# Design review: a helical minibinder against a bacterial YdhG-like domain

The binder covers a long stretch of its target, a bacterial YdhG-like domain-containing protein. In the middle, strands present aromatic side chains and a methionine. The loops around them carry lysines and arginines, and a strongly basic helical region near the target's C-terminus completes the site.

Target sequence: MPADPPVAKDIDEYIAGFPPAVQEILRRIRAIVREVAPDAVERISYRMPAFALDGIWIYFAAFKGHIGVYPPVRGNDRLNEALKPYKNEKGNLRFPFSRPIPYALIKRVVKALLEEHLERVALRRQARHKKRKTRSRAAR

Starting binder sequence: GLRRQLRRLKRRLRRLLARKRIIKRAMRAAGGGDPELTDALLTVKDAIDHVKTAIESTEDQIEDAEEQAEDSQ

A model of the two together, with the target as the first chain:
């Protein structure tokens, strides 16, 4: 039986394990994420590249025939219409190597995922603030 | 390996879903608006999203590894 692929320690090592053409695609996607979210920190999580900004909000990986991007975009109906050719039956995004990689569309995905993440962070911070405010309401 | 990782992730997902149900029951009993329960709900939802992403990626990685083995025959 073949061994599981080794776990890369960082995104540089992850990228280095692929053929040169795939390395270039992965570098370009990494660059797009850095452009959209310059304060995000690189991670390896579940054996794939990820970016964190108050929690991990995007993952991407290379497979034999495609790039996967996770999680799916939940909102933004116009973007999800444009993504239909790239979704599998579960709704996961797959960008096949057999066609040009749509970097402009991927950038729209990255922006949408960041926006959705920041909304969740804000809601959580608001809940924590209300908790603190409730506890400190005293006399009247 | 990958298959053991997948089994662990599915077990964790079941536990997180159970916790989410408990929190939602507590929120209904409290009438909504409790900041402690809202914070807990948002935390467990984020964990569920992470685990679901990991499950999908792990399944894709298993499929990819099996295709590599077939091509070697």
């Amino acid at each position: 039986m073949p061994a599981d692929p080794p776990v890369a320690k960082d995104i540089d090592e992850y990228i280095a394990g692929f053929p040169p053409a795939v390395q270039e695609i992965l570098r370009r996607i990494r660059a797009i994420v850095r452009e959209v979210a310059p304060d995000a920190v690189e991670r390896i999580s579940y054996r794939m590249p990820a970016f964190a900004l108050d929690g991990i909000w995007i993952y991407f990986a290379a497979f034999k025939g495609h790039i996967g991007v996770y999680p799916p975009v939940r909102g933004n109906d116009r973007l999800n219409e444009a993504l239909k050719p790239y979704k599998n039956e579960k709704g996961n995004l797959r960008f096949p190597f057999s066609r040009p990689i749509p970097y402009a569309l991927i950038k729209r995905v990255v922006k949408a995922l960041l926006e959705e993440h920041l909304e969740r962070v804000a809601l959580r911070r608001q809940a924590r603030h209300k908790k603190r405010k409730t506890r400190s309401r005293a006399a009247r | 390996g990958l298959r053991r990782q997948l089994r662990r992730l599915k077990r964790r997902l079941r536990r997180l879903l159970a916790r989410k149900r408990i929190i939602k029951r507590a929120m209904r009993a409290a009438g909504g608006g409790d900041p402690e329960l809202t914070d807990a709900l948002l935390t467990v939802k984020d964990a569920i999203d992470h685990v679901k992403t990991a499950i999908e990626s792990t399944e894709d990685q298993i499929e990819d590894a099996e295709e590599q083995a077939e091509d070697s025959q």

The binder has 73 residues in two helices. Helix 2 makes most of the contacts, running from target Lys131 across Tyr59, Tyr70 and Phe63 to Lys64, while helix 1 meets target Asp4, Tyr46 and Arg47. All structures here are models, and every effect on binding comes from a computed interface score rather than a measurement. Each round compares a binder mutation with the working design, meaning the best design up to that point.

## The aromatic strands and their basic surroundings

Round 1 makes Asp60Asn, and predicted binding is improved. In helix 2, the original aspartate rests against target Phe63, hydrogen-bonds to Tyr70 and forms a salt bridge with Arg94. Asparagine keeps the Phe63 and Tyr70 interactions, hydrogen-bonds to Arg94, and also touches and hydrogen-bonds to target His66.

An amide can both donate and accept hydrogen bonds, which may suit these mixed partners. Its neighbours may contribute too: binder Glu56 picks up a salt bridge with target Arg94 and a hydrogen bond to Asn88, and binder Glu67 pairs with target Lys64, although binder Leu2, Leu9 and Ser57 give up some contact. Asn60 enters the working design.

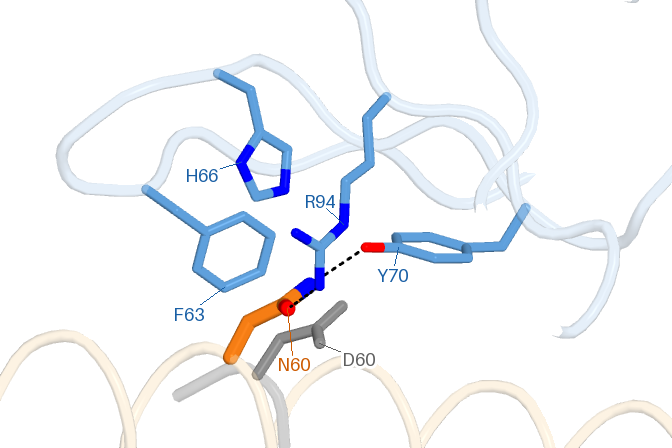
Asp60Asn with target Phe63, His66, Tyr70 and Arg94; in the close-ups, the old side chain is gray, the new one orange and target residues blue. Dashes in these pictures mark polar contacts in a single prediction; the text goes by what most predictions agree on, which may be fewer bonds.

Round 2 tries Glu36Lys, which scores level with the working design and is not kept. Both side chains lie against target Lys131 from the early part of helix 2, but lysine forfeits the salt bridge to target Arg135. The pairing of binder Glu67 with target Lys64 also disappears, so neither ion pair seems to matter much.

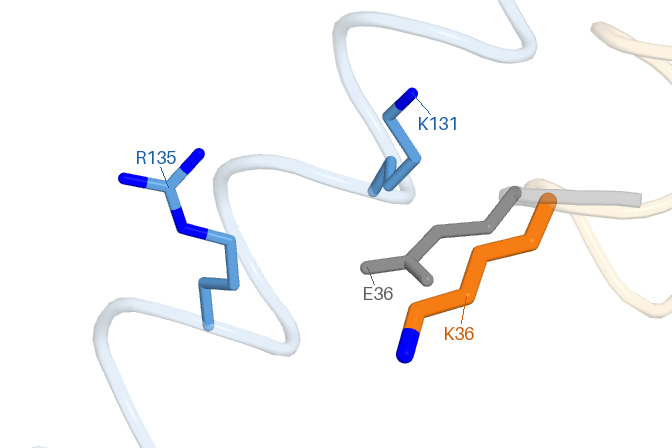
Glu36Lys beside target Lys131 and Arg135.

In round 3, Asp64Tyr scores far below the working design. The aspartate, late in helix 2, sits against target Lys64 and hydrogen-bonds to its backbone. Tyrosine finds no lasting contact, and the binder adopts a different pose. A bulky ring probably cannot replace a short polar anchor at this loop, and Asp64 stays.

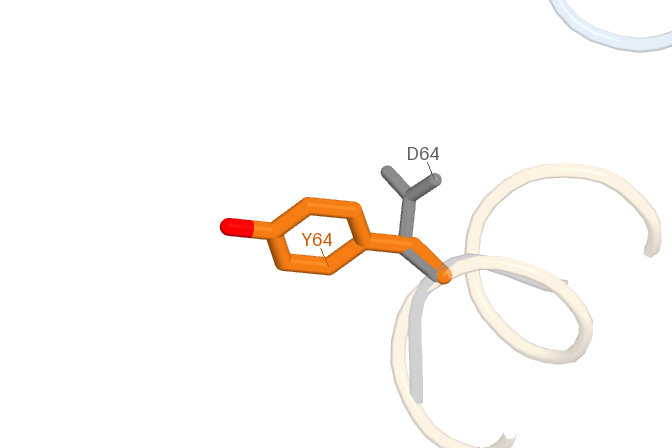
Asp64Tyr with the old binder laid onto the new pose, where no target residue is near enough to be drawn.

Round 4 brings Thr53Asn, predicted to be severely damaging. Threonine in the middle of helix 2 nestles against target Tyr59 and Tyr70. Asparagine still touches both and adds Pro71. Elsewhere, binder Asn60 loses its hydrogen bond to target His66 and binder Glu63 its salt bridge to target Arg94, while the backbone of binder Leu2 regains a bond to target Asp4.

These changes do not readily explain so large a drop. One possibility is that the aromatic surface prefers threonine's compact shape and methyl group to an amide that is costly to remove from water. Thr53 is retained.

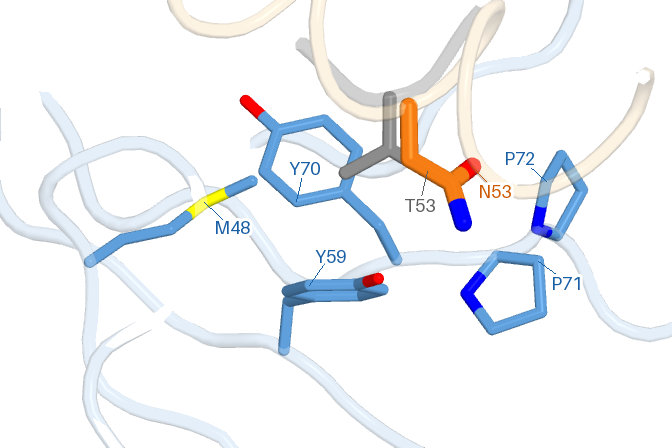
Thr53Asn among target Met48, Tyr59, Tyr70, Pro71 and Pro72.

## Charged positions along both binder helices

With Glu63Ile in round 5, predicted binding is unchanged. The helix 2 glutamate forms a salt bridge with target Arg94, whereas isoleucine has no consistent partner. The bridge may be dispensable because binder Glu56 and Asn60 already engage that arginine. The working design keeps Glu63.

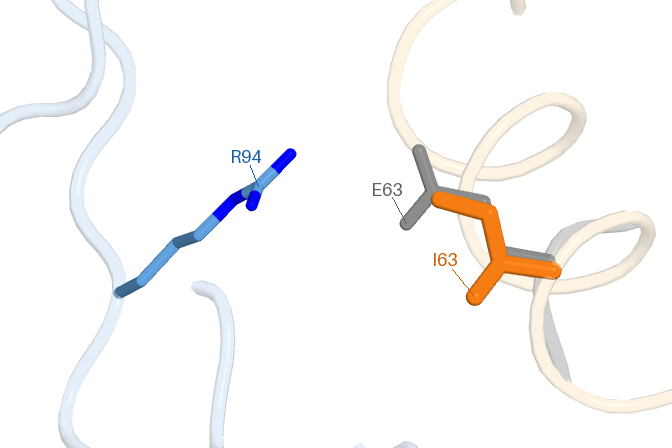
Glu63Ile near target Arg94.

Arg12Met, in round 6, is predicted to be tolerated. Neither side chain at this helix 1 position holds a contact with the target, which fits the neutral result. The bridge from binder Glu63 to target Arg94 again drops out at no evident cost. The mutation is not carried forward.

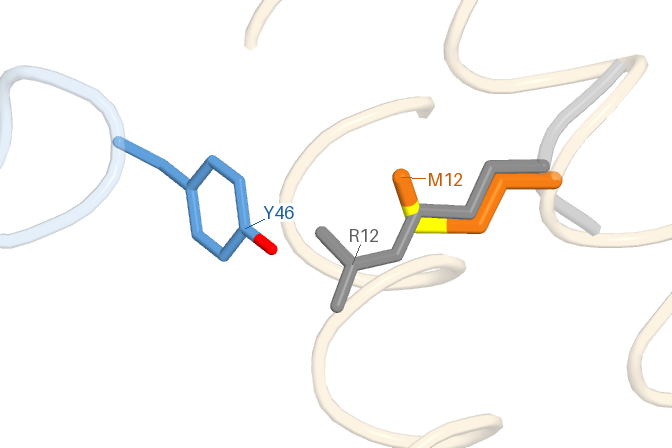
Arg12Met shown with target Tyr46.

Round 7 tests Glu36Thr, which scores about the same as the working design and is set aside. Threonine preserves the contact with target Lys131 but cannot form the salt bridge to Arg135. Acidic, basic and neutral residues therefore fare alike here, despite the target's positive charge.

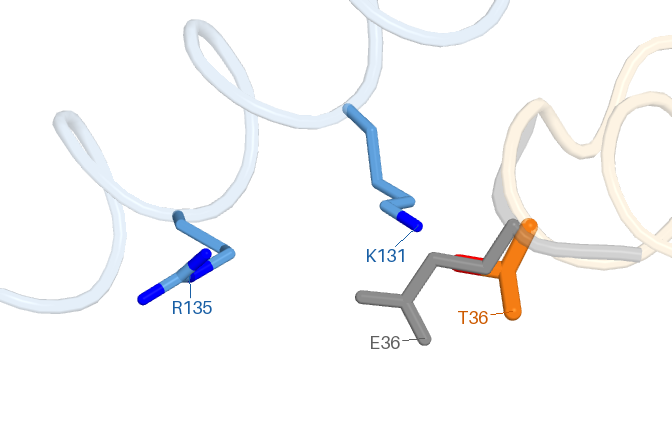
Glu36Thr beside target Lys131 and Arg135.

## Helix 2 against the strands and the basic helix

In round 8, Asn60Tyr leaves predicted binding unchanged. Tyrosine still lies against target Phe63 and His66 and hydrogen-bonds to Arg94, but trades the bonds to His66 and Tyr70 for one to Asn88. Binder Glu56 and Glu63 both lose their salt bridges to target Arg94. The exact network thus seems negotiable, and what asparagine and tyrosine share is hydrogen bonding without a charge. Asn60 remains.

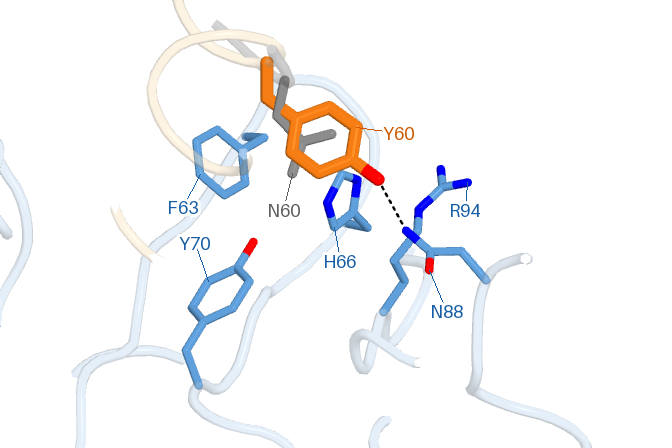
Asn60Tyr with target Phe63, His66, Tyr70, Asn88 and Arg94.

Round 9 makes Pro35Tyr, which is neither superior nor inferior by the score. Near the start of helix 2, proline touches target Ala127, Lys130 and Lys131. Tyrosine keeps only the lysines, and the distant bridge from binder Glu63 to target Arg94 is lost. The larger ring apparently finds nothing extra to grip and is not adopted.

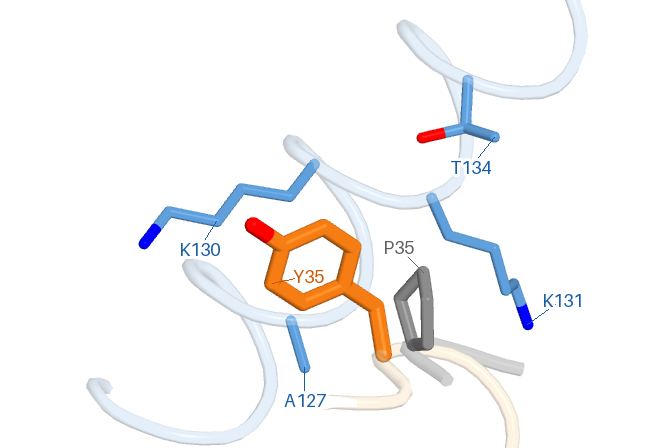
Pro35Tyr alongside target Ala127, Lys130, Lys131 and Thr134.

Ser57Pro follows in round 10, and predicted binding is reduced. The helix 2 serine contacts target Met48, while proline also reaches Phe63 and Tyr70. Binder Leu2 gains contacts with target Asp4 and Arg47, but binder Thr38, Asp39 and His50 lose their packing against target Ala127, Arg128 and Tyr59, respectively. Proline lacks the backbone hydrogen that a mid-helix position needs, so these scattered losses may reflect a distorted helix. Serine is kept.

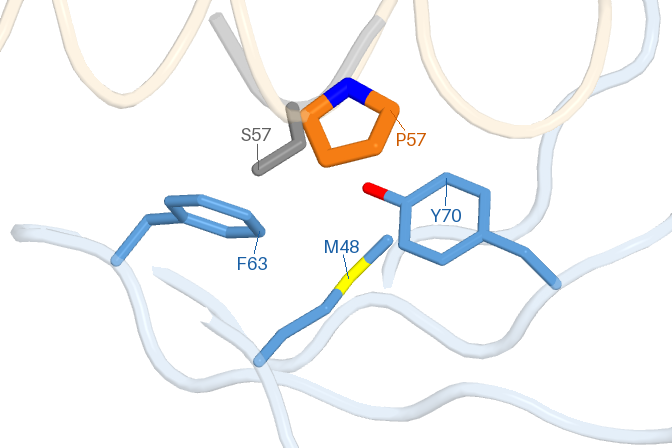
Ser57Pro with target Met48, Phe63 and Tyr70.

## Around target Phe63 and Lys64

Round 11 introduces Gln68Trp, and the design scores on a par with the working design. Near the end of helix 2, glutamine and tryptophan alike only graze target Lys64. A large hydrophobic group seems to add little without a surface to bury it against, and Gln68 stays.

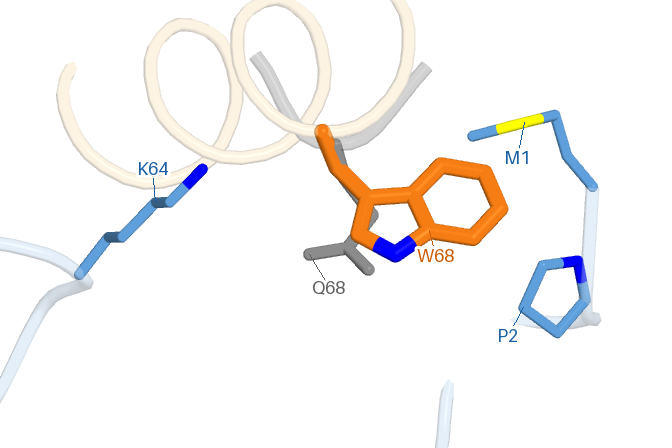
Gln68Trp near target Met1, Pro2 and Lys64.

Gln61Phe, in round 12, is inferior by the score. In the working design, this helix 2 glutamine only brushes target Phe63. Phenylalanine presses against target Met48, Ala61, Phe63 and Tyr70, but with the binder in a different pose. The ring suits the patch chemically, yet making room for it may compromise the fit elsewhere. The mutation is dropped.

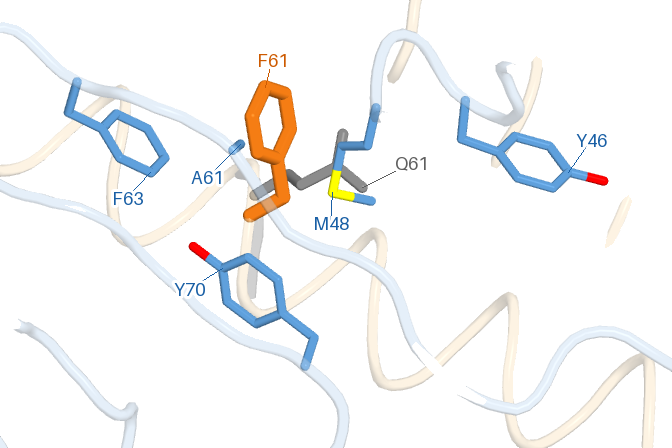
Gln61Phe with target Tyr46, Met48, Ala61, Phe63 and Tyr70, with the old binder laid onto the new pose.

## The flanks of the aromatic patch

Round 13 tries Pro35Arg, which is predicted to be tolerated. Proline's contacts with target Ala127, Lys130 and Lys131 give way to a positive charge close to Lys130. Binder Glu36 also loses its bridge to target Arg135, and binder Thr38 and Asp39 their packing against target Ala127 and Arg128. That all this costs so little suggests a loosely held edge of the interface. Pro35 is retained.

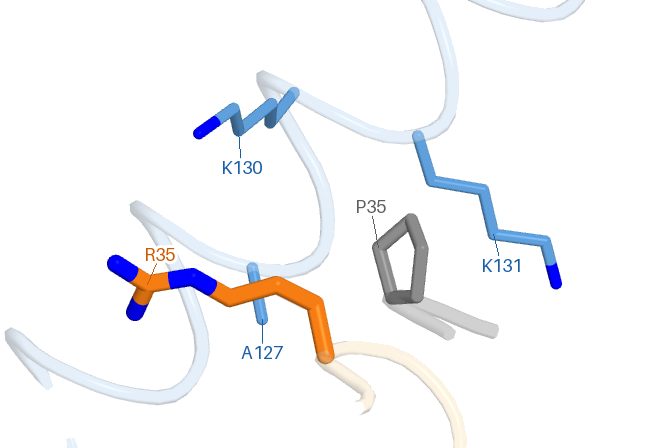
Pro35Arg beside target Ala127, Lys130 and Lys131.

After Asp46Ser in round 14, predicted binding is unchanged. The helix 2 aspartate makes only glancing contact with target Arg120 and Arg124, and serine makes none that persists. Merely lying near opposite charges appears to be worth little here. The working design stays as it is.

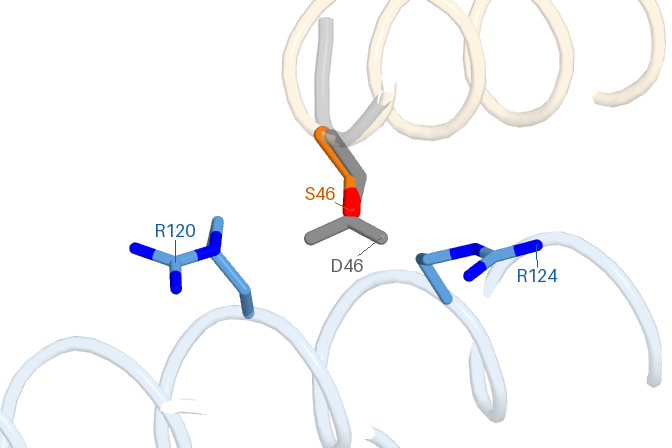
Asp46Ser near target Arg120 and Arg124.

Round 15 tests Asp64Glu, which scores below the working design. Glutamate keeps the charge, the contact with target Lys64 and the hydrogen bond to its backbone, and adds contact with target Phe63, so the contacts do not explain the loss. The longer, more flexible side chain may make the same bond with poorer geometry. Together with the tyrosine result, this suggests a preference for a short residue, and Asp64 is kept.

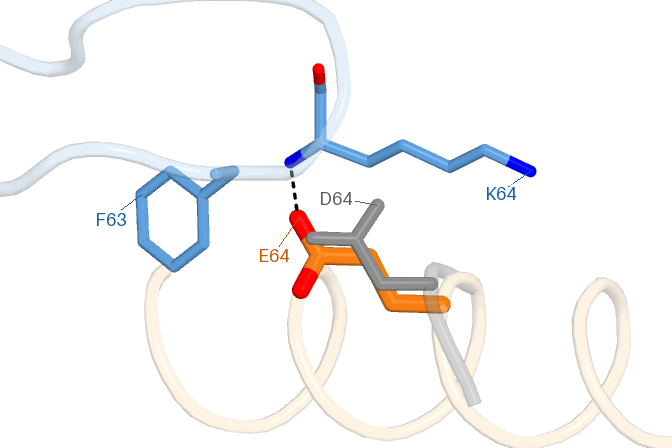
Asp64Glu with target Phe63 and Lys64.

In round 16, Pro35Ala scores level with the working design and is not taken up. Alanine still meets target Lys130 and Lys131 but no longer Ala127, and binder Glu36 loses its bridge to target Arg135. Since small, aromatic and charged replacements all fare alike, proline's particular shape appears unnecessary.

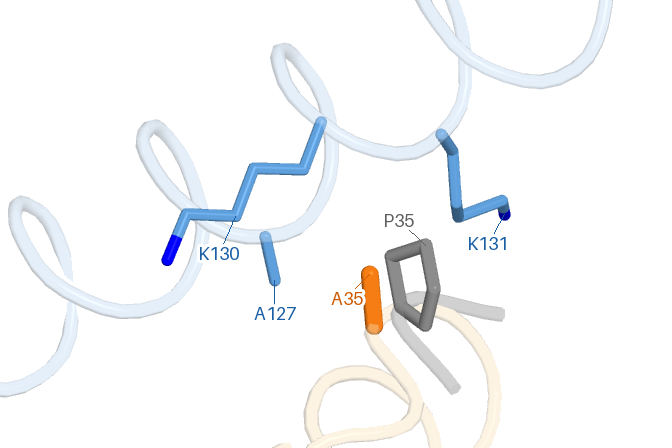
Pro35Ala beside target Ala127, Lys130 and Lys131.

## The target's N-terminal loop and C-terminal helix

Round 17 makes Gln5Arg, which is predicted to be advantageous. Glutamine at this early helix 1 position has no stable contact with the target. Arginine forms a salt bridge with target Asp4 and lies along target Arg47. This brings like charges together, but arginine side chains can stack, and the nearby acid plausibly offsets the repulsion. With no contact changes elsewhere, this new attachment is the likely source of the gain. Arg5 joins the working design.

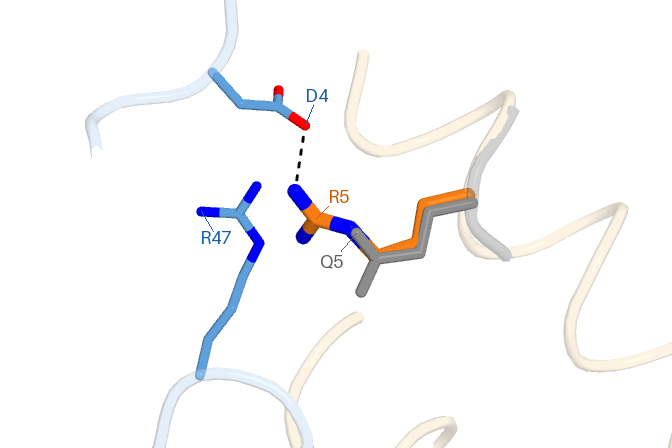
Gln5Arg with target Asp4 and Arg47.

Leu42Val, in round 18, scores about the same as the updated working design. From helix 2, both side chains rest against target Leu123 and Arg124, so the smaller hydrophobic group appears sufficient. It brings no gain, and Leu42 stays.

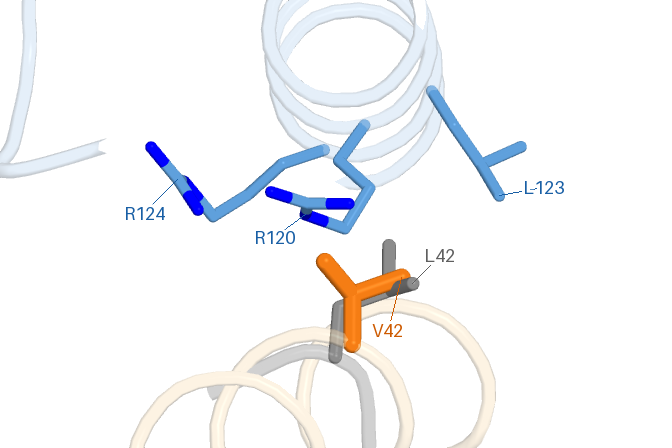
Leu42Val alongside target Arg120, Leu123 and Arg124.

## The whole interface

The best design overall is Gln5Arg + Asp60Asn, from round 17. It scores far above the starting design, and its interface is predicted with confidence.

Final binder sequence: GLRRRLRRLKRRLRRLLARKRIIKRAMRAAGGGDPELTDALLTVKDAIDHVKTAIESTENQIEDAEEQAEDSQ

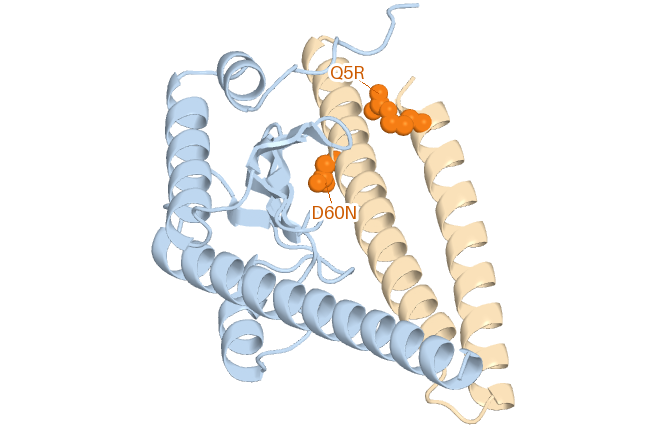
The final complex, with the target pale blue, the binder pale orange and the side chains of Gln5Arg + Asp60Asn as orange spheres.

The predictions favor an unbroken helix laid across target Met48, Tyr59, Phe63 and Tyr70, with compact side chains such as binder Thr53 and Ser57 facing that surface. At binder position 60, they favor an uncharged hydrogen-bonding residue beside target His66 and Arg94, with asparagine and tyrosine about equal. Binder position 64 does best with a short aspartate reaching the backbone of target Lys64, and position 5 benefits from an arginine that pairs with target Asp4.

The margins allow more freedom. Binder positions 12, 35, 36, 46, 63 and 68 accept every replacement tried, and position 42 takes leucine or valine. Although the site is basic, the binder's acids at 36, 46 and 63 are individually dispensable. Binder Asp39, Asp49, His50, Glu56, Glu59 and Asp71 make polar contacts in the final model, but their importance is untested.

The changes to avoid lie along the stretch of binder helix 2 that crosses the aromatic patch: asparagine at 53, proline at 57, phenylalanine at 61, and the longer glutamate or tyrosine at 64. Most of these touch more of the target locally and still reduce predicted binding. Here the predictions appear to favor side chains that fit the existing pose over those that simply add contact.